The target is a bacterial DUF3310 domain-containing protein, or possibly one domain of it, and the starting design is a helical minibinder of 90 residues.

Target sequence: MVNNPPHYKDASGIECIEVTKHMQFCGGNCFKYLYRAGQKGDAVEDLKKAAWYAERAWIMSEVLNKEAMDGVRLVAKHRTGNIAQAMNFLAEDFWGMVEMRIKSEITRLENE

Starting design: MRESLIELLRRWAELEGLAEALRQAADEAVEYLEEGRDEEAAEVLIQLLALLERRERRGIRGEGGDPEADEEVKRRAREFARAQGFKVPD

Folding the sequences together gives this model.
Amino acid sequence: MVNNPPHYKDASGIECIEVTKHMQFCGGNCFKYLYRAGQKGDAVEDLKKAAWYAERAWIMSEVLNKEAMDGVRLVAKHRTGNIAQAMNFLAEDFWGMVEMRIKSEITRLENE
Amino acid sequence: MRESLIELLRRWAELEGLAEALRQAADEAVEYLEEGRDEEAAEVLIQLLALLERRERRGIRGEGGDPEADEEVKRRAREFARAQGFKVPD
């Protein structure tokens, strides 16, 4: 048994799965890729996936329960910029604004 | 028209109990409007409109908002977005 592997936690100390286990499929995947972006792998690729899932979450009319909302907000407090803003919109199932913030971050990274 | 929309959004964003995401979107739209970034403002307003309409269909208003204020925000958002060339359903 591996106890708290470093790559499964960000600065919040909360594992992604501890948040996504309370979420519906598309919204959970959206959060997973937002959580990962810039932590592991290609950030732009992760963000493109997150944006796709945000659109799907809107189409599926997904919402967050209190446990998911609280978890997302706690993680968001340890983020900045477009990622933090996207997570704050996600906490309130505002999927359209999540997508807009993600696309802004992709543009920012591609223009660095 | 822009100035009255900014004033409406600011007053709406100050309503007690308005959902934080709606307040943030209103503030962002105001910022774009003040900067003359009308296309970006319209895009935010379209998303704000869509969320308000979806929550209304689910019996959830602006979560502590005022129904009359919500309707005026939706009307003005639709009007502004159409003026910028966006296709916005009634």

The binder rests on its second and third helices. Helix 2 meets the target's Phe89, Glu92, Phe94 and Arg101. Helix 3 runs from the target's Met100 and Met97, past Gly96 and Phe94, to Trp58, Ser61 and Asp93. All structures and changes in binding here are predicted, not measured.

## Candidate 1: Q24L

The binder's Gln24, in helix 2, lies against the target's Phe89. Would Q24L disrupt binding? Yes, predicted binding is weakened.

Leucine still touches Phe89, but the backbone hydrogen bond from the binder's Ala21 to the target's Glu92 disappears. Although leucine often suits an aromatic neighbor, its branched bulk may fit this spot poorly.

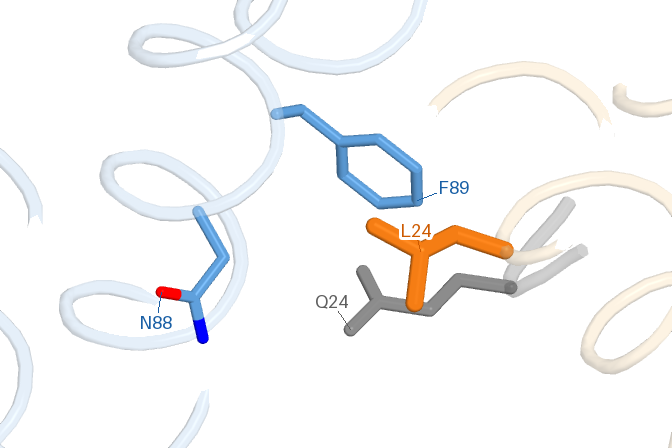
Q24L beside Asn88 and Phe89, with the old side chain gray, the new one orange and the target's residues blue. Dashes in these pictures mark polar contacts in a single prediction; the text counts only contacts that most of the models share.

## Candidate 2: A25W

Ala25, also in the binder's helix 2, touches the target's Phe94. Does A25W make the binder stickier? No, it is predicted to be far less sticky.

No reliable bound arrangement emerges. There is probably too little room for tryptophan where a methyl group sat.

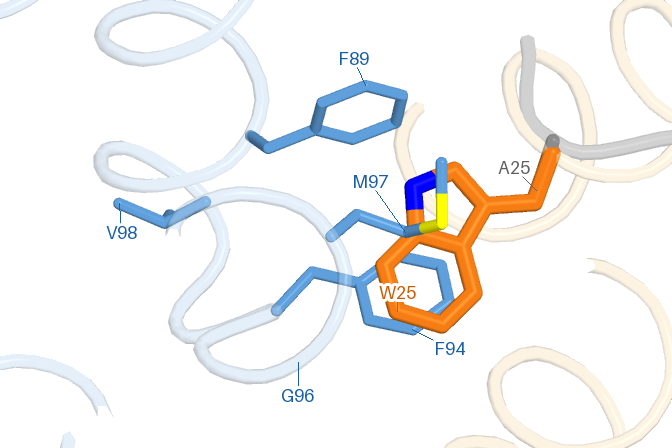
A25W, laid onto the earlier design's pose, near the target's Phe89, Phe94 and Met97.

## Candidate 3: E43M

In helix 3, the binder's Glu43 leans on the target's Met100. How would you describe the impact of E43M on binding? Strongly negative, by prediction.

The binder's placement becomes uncertain. Pairing two methionines sounds reasonable, and the original contact does not explain why it fares so badly.

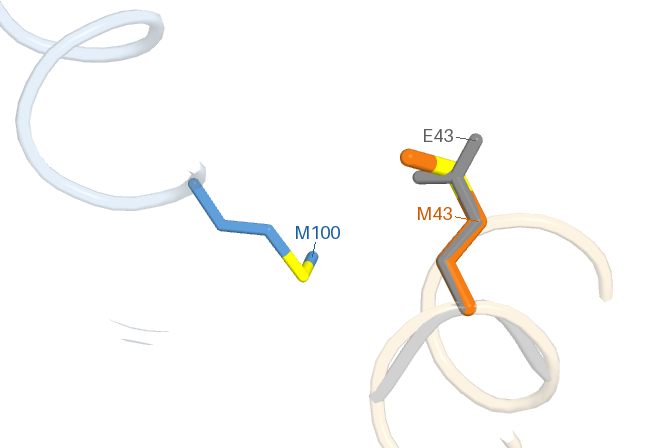
E43M, laid onto the earlier design's pose, beside the target's Met100.

## Candidate 4: Q24S/Q47A/L52N

The binder's Gln24 touches the target's Phe89, and Gln47 in helix 3 covers Phe94, Gly96 and Met97. The binder's Leu52 has no lasting target contact. In which direction does Q24S/Q47A/L52N push binding? Steeply downward, in the model.

No convincing complex forms. Alanine may leave a gap at 47, or asparagine may unsettle helix 3, but the edits cannot be judged separately.

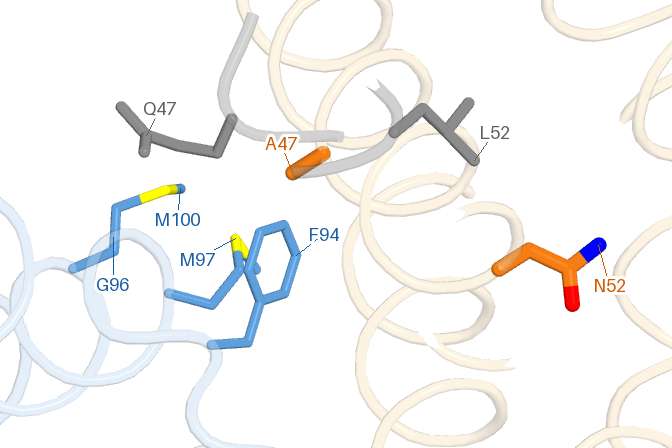
Q47A and L52N, with the target's Phe94, Gly96, Met97 and Met100.

## Candidate 5: A19Y/E43I/Q47M

The binder's loop residue Ala19 grazes the target's Glu92, while Glu43 meets Met100 and Gln47 meets Phe94, Gly96 and Met97. Would A19Y/E43I/Q47M disrupt binding? Yes, severe disruption is predicted.

The model finds no dependable way to dock it. Replacing Glu43 was already costly alone, though any of these edits could contribute.

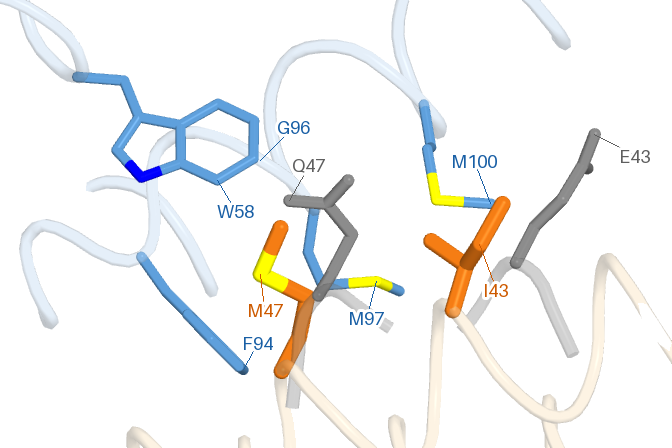
Q47M and E43I, with the target's Trp58, Phe94, Met97 and Met100.

## Candidate 6: A19V

The binder's Ala19 only brushes the target's Glu92. Is the binder stickier with A19V? No, it is expected to be much less sticky.

Its position on the target is left unresolved. So faint a contact explains little; perhaps the loop leading into helix 2 cannot accommodate a larger side chain.

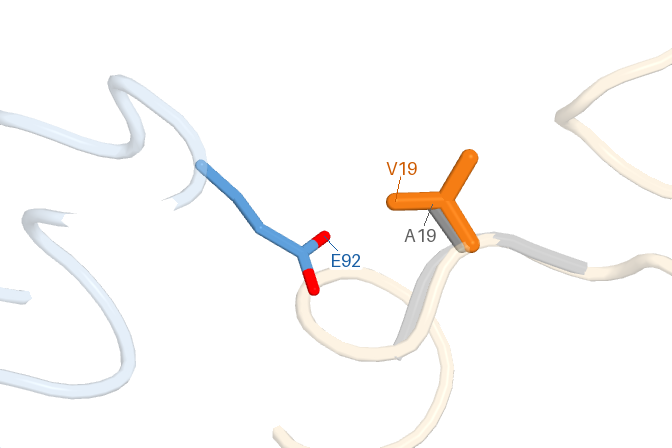
A19V, laid onto the earlier design's pose, near the target's Glu92.

## Candidate 7: L51F

Leu51, in the binder's helix 3, sits against the target's Phe94. What impact does L51F have on binding? A positive one, as modelled.

Phenylalanine keeps that contact, and the binder's Val44 and Gln47 now also reach the target's Met100. Ring-against-ring packing may seat the helix more snugly. L51F is carried forward in the best design so far.

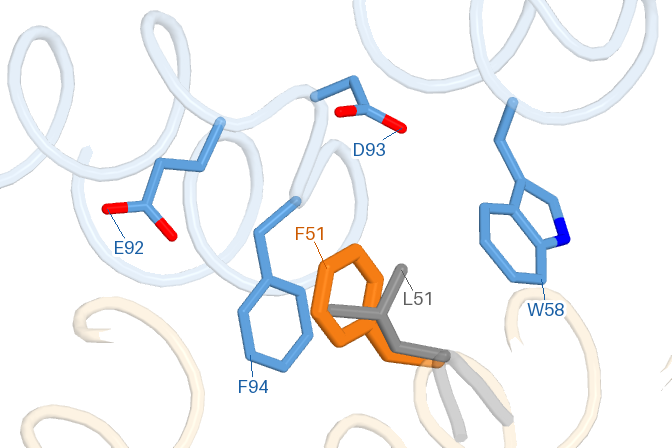
L51F among the target's Trp58, Glu92, Asp93 and Phe94.

## Candidate 8: R58P

The binder's Arg58, late in helix 3, forms a salt bridge with the target's Asp93. Which way does R58P push binding? Sharply downward, according to the prediction.

Proline makes no stable target contact, although the binder's Leu48 picks up the target's Phe94. The loss of the charge pair and proline's tendency to break helices probably both matter.

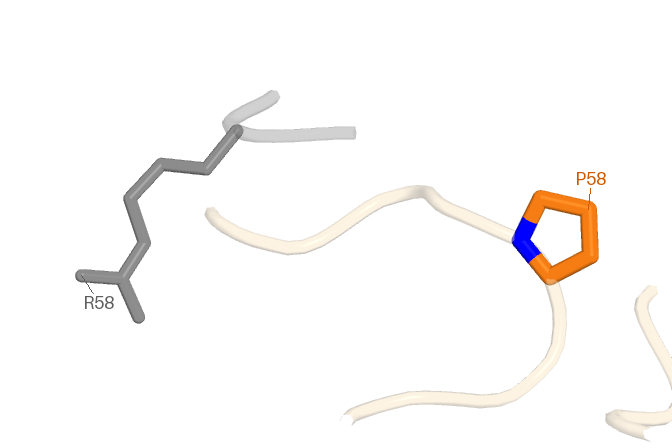
R58P, with the old binder laid onto the new pose and no target residue close enough to draw.

## Candidate 9: E43L/F51M

The binder's Glu43 rests on the target's Met100, and Phe51 on Phe94. Would E43L/F51M disrupt binding? Yes, and the predicted damage is large.

No trustworthy pose remains. The pair removes both a helpful ring and a glutamate that seems hard to replace, so neither edit can take all the blame.

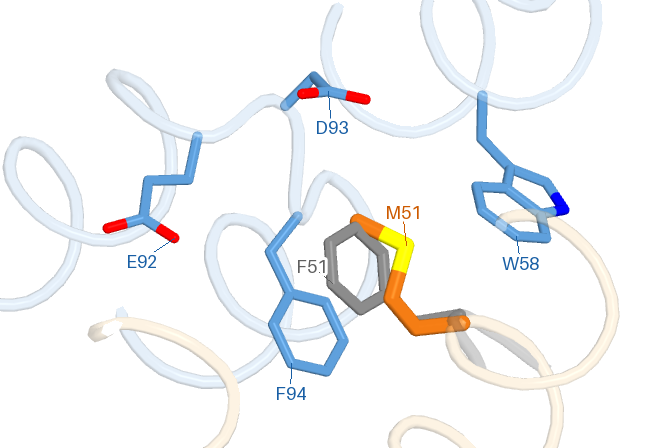
F51M, laid onto the earlier design's pose, near the target's Trp58 and Phe94.

## Candidate 10: A50R

Ala50, in the binder's helix 3, touches the target's Trp58. Does A50R make the binder stickier? No, it comes out about equally sticky in the model.

Arginine also lies against Trp58. Its long side chain can suit an aromatic face, but it finds no new partner here, and the edit is set aside.

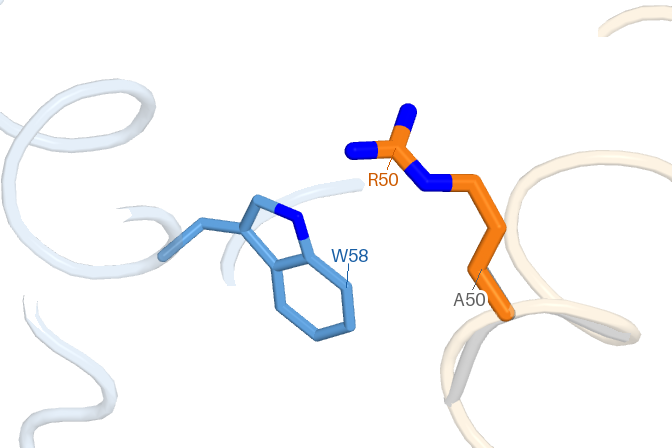
A50R beside the target's Trp58.

## Candidate 11: Q24A/A50R

The binder's Gln24 contacts the target's Phe89, and Ala50 contacts Trp58. How would you describe the impact of Q24A/A50R? Positive for predicted binding.

Both new residues keep the same partners. Since A50R alone changed little, Q24A is the likelier source of the gain, though the two may cooperate. Small, helix-friendly alanine may nestle against Phe89 more easily than glutamine or leucine. Both edits join the best design so far.

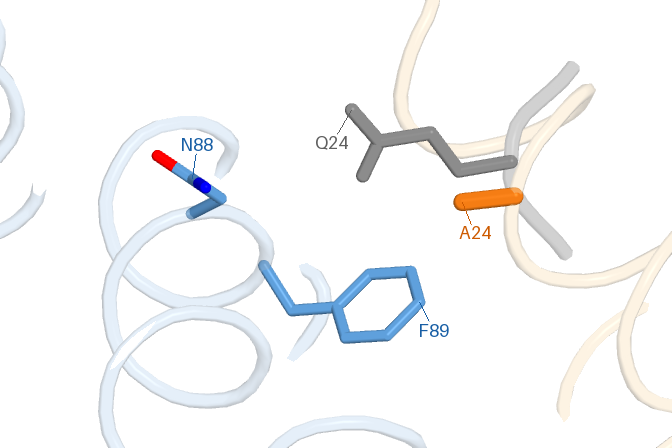
Q24A beside the target's Asn88 and Phe89.

## Candidate 12: Q47N

The binder's Gln47 now lies over the target's Gly96, Met97 and Met100. In which direction does Q47N push binding? Hardly anywhere; predicted binding stays put.

Asparagine hydrogen-bonds to the backbone of Gly96 and touches Phe94 and Met97, but no longer Met100. The binder's Tyr32 also gains a hydrogen bond to the target's Arg101. Gains and losses may cancel, and this candidate is not kept.

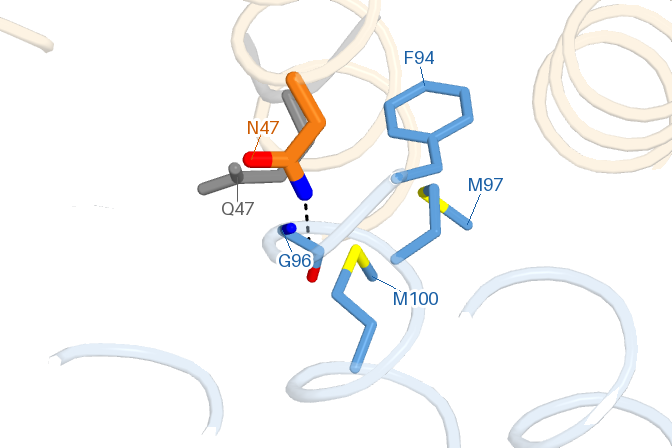
Q47N with the target's Phe94, Gly96, Met97 and Met100.

## Candidate 13: D70V

Asp70, in the binder's helix 4, has no regular contact with the target. Would D70V disrupt binding? No, it is predicted to enhance it.

Valine also stays clear of the target. Elsewhere, the binder's Tyr32 hydrogen-bonds to the target's Arg101, and Arg55 to the backbone of Glu92. The effect is presumably indirect, and the contacts do not reveal how it arises. D70V is carried forward.

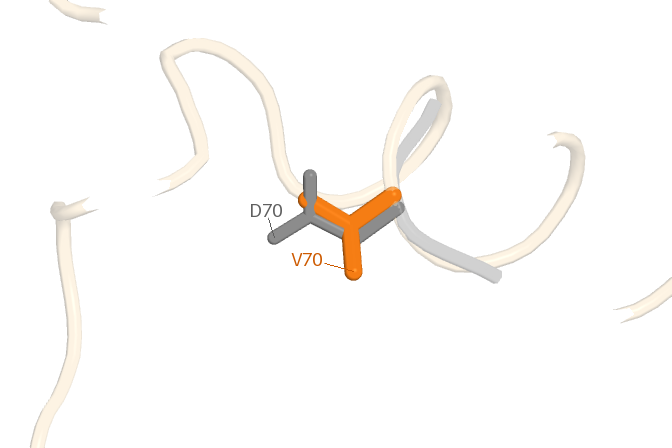
D70V, with no target residue close enough to draw.

## Candidate 14: E43H/F51R/R54P

Along the binder's helix 3, Glu43 meets the target's Met100 and Phe51 meets Phe94. The binder's Arg54 lies against Trp58 and Ser61, hydrogen-bonding to the Trp58 backbone. Does E43H/F51R/R54P make the binder stickier? No, far less sticky, by prediction.

The binder shifts. His43 scarcely reaches Met100, and Pro54 loses hold of the target. Arg51 still touches Phe94, bonds to the Glu92 and Asp93 backbones and pairs with Asp93's charge, but the binder's Arg55 loses its own links to those two residues. Proline within the helix is a plausible culprit, though it is not isolated.

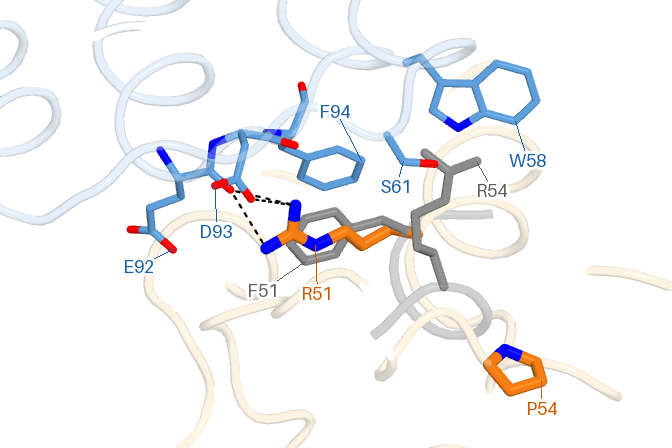
F51R and R54P, with the target's Trp58, Ser61, Glu92, Asp93 and Phe94.

## Candidate 15: R54Y

The binder's Arg54 spans the target's Trp58 and Ser61 and donates a hydrogen bond to the Trp58 backbone. What is the impact of R54Y? Very negative for computed binding.

Tyrosine still touches Trp58 and hydrogen-bonds to the target's Asp93, but gives up the backbone bond and Ser61. The binder's Arg55 loses its bonds to Glu92 and Asp93, and Arg58 its bond to the Ser61 backbone. New contacts from the binder's Ala21 do not compensate. Arginine's reach and charge seem to support this whole polar network.

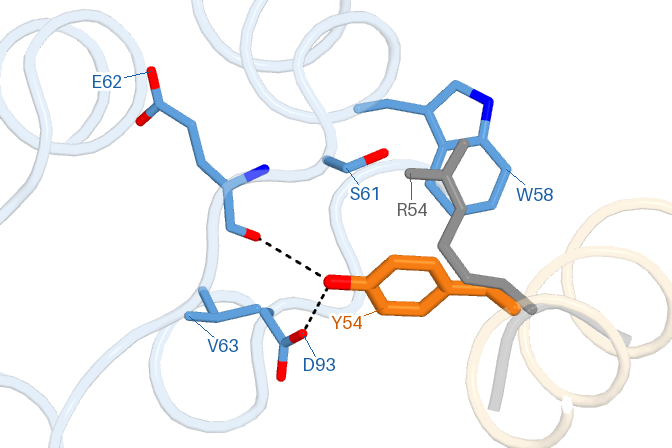
R54Y with the target's Trp58, Ser61, Val63 and Asp93.

## Candidate 16: A24M/A25Y/R55Y

The binder's Ala24 and Ala25 touch the target's Phe89 and Phe94, respectively, while Arg55 in helix 3 bonds to the Glu92 backbone and pairs with Asp93. Which way does A24M/A25Y/R55Y push binding? Far downward, the model suggests.

No credible docking is found. Crowding at 24 and 25 would fit earlier results, but a salt bridge is removed too, so the causes are entangled.

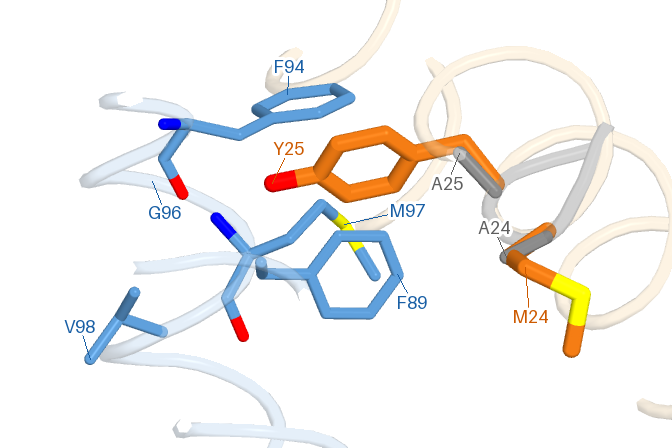
A25Y and A24M, laid onto the earlier design's pose, near the target's Phe89, Phe94 and Met97.

## Candidate 17: E20A/E28I/Q47N

In the binder's helix 2, Glu20 now has no consistent target contact, while Glu28 touches the target's Phe89 and forms a salt bridge with Arg101. The binder's Gln47 covers Gly96 and Met97. Would E20A/E28I/Q47N disrupt binding? No, predicted binding improves.

Ala20 stays off the target, Ile28 fits against Phe89, Met97 and Arg101, and Asn47 bonds to the Gly96 backbone. The binder's Ala25 gains Phe89, Tyr32 bonds to Ser104 and Arg55 pairs with Glu92, although Arg58 loses its bond to Ser61. Nonpolar packing at 28 may outweigh the lost salt bridge, but no edit can be credited alone. All three enter the best design so far.

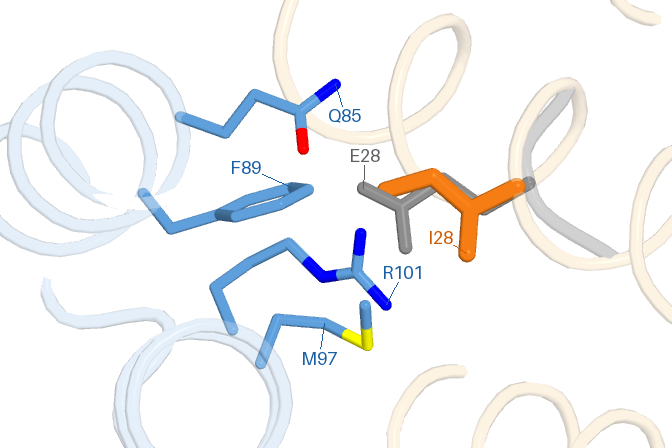
E28I among the target's Gln85, Phe89, Met97 and Arg101.

## Candidate 18: R50E/F51M

The binder's Arg50 lies on the target's Trp58, and Phe51 on Phe94. Is the binder stickier with R50E/F51M? No, it is expected to be less sticky.

Glu50 still touches Trp58, and Met51 reaches both Trp58 and Phe94. Despite some added packing elsewhere, the binder's Tyr32 loses the target's Ser104, Arg54 its packing on Ser61, and Arg58 its contact with Val63. Either the charge reversal or the missing ring could be responsible.

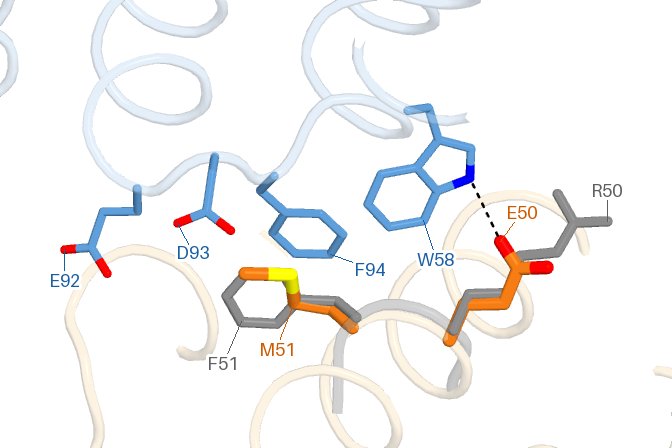
F51M and R50E, with the target's Trp58, Glu92, Asp93 and Phe94.

## The resulting design

The best design overall is candidate 17, carrying E20A/Q24A/E28I/Q47N/A50R/L51F/D70V. It is predicted to bind far better than the starting design, with a confidently modelled interface.

Its sequence: MRESLIELLRRWAELEGLAAALRAAADIAVEYLEEGRDEEAAEVLINLLRFLERRERRGIRGEGGDPEAVEEVKRRAREFARAQGFKVPD

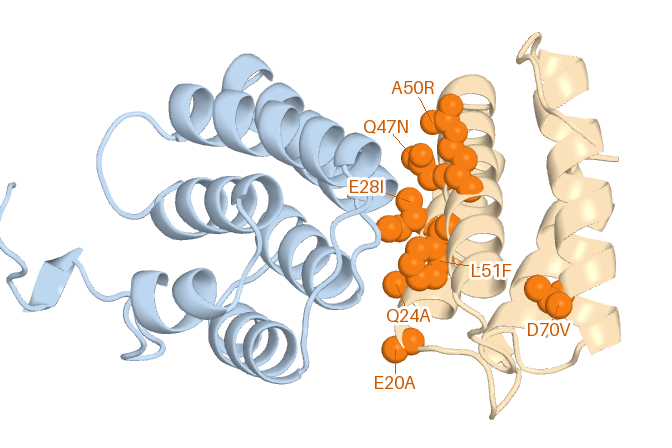
The whole final complex, with the target pale blue, the binder pale orange and side chains that differ from the start as orange spheres.

## What this target wants

The predictions favor close nonpolar packing over the target's Phe89, Phe94 and Met97. On the binder, that means small residues at 24 and 25 and an aromatic ring at 51. Isoleucine at 28 suits the same patch, though it appears only alongside other edits.

Around that patch, they favor polar side chains. The binder's Arg54, Arg55 and Arg58 engage the target's Trp58 and Ser61 and the acidic Glu92 and Asp93, while Tyr32 bonds to Arg101 and Ser104. Glutamine or asparagine serves at binder position 47, over the target's Gly96, and alanine or arginine at 50, against Trp58. Valine at 70 is favored despite lying outside the interface.

The predictions argue against enlarging the binder's Ala19, Ala24 or Ala25, replacing Glu43 beside the target's Met100, or trading the arginines at 54, 55 and 58 for proline or tyrosine. A new hydrogen bond or salt bridge is not enough when it comes at the expense of the existing network.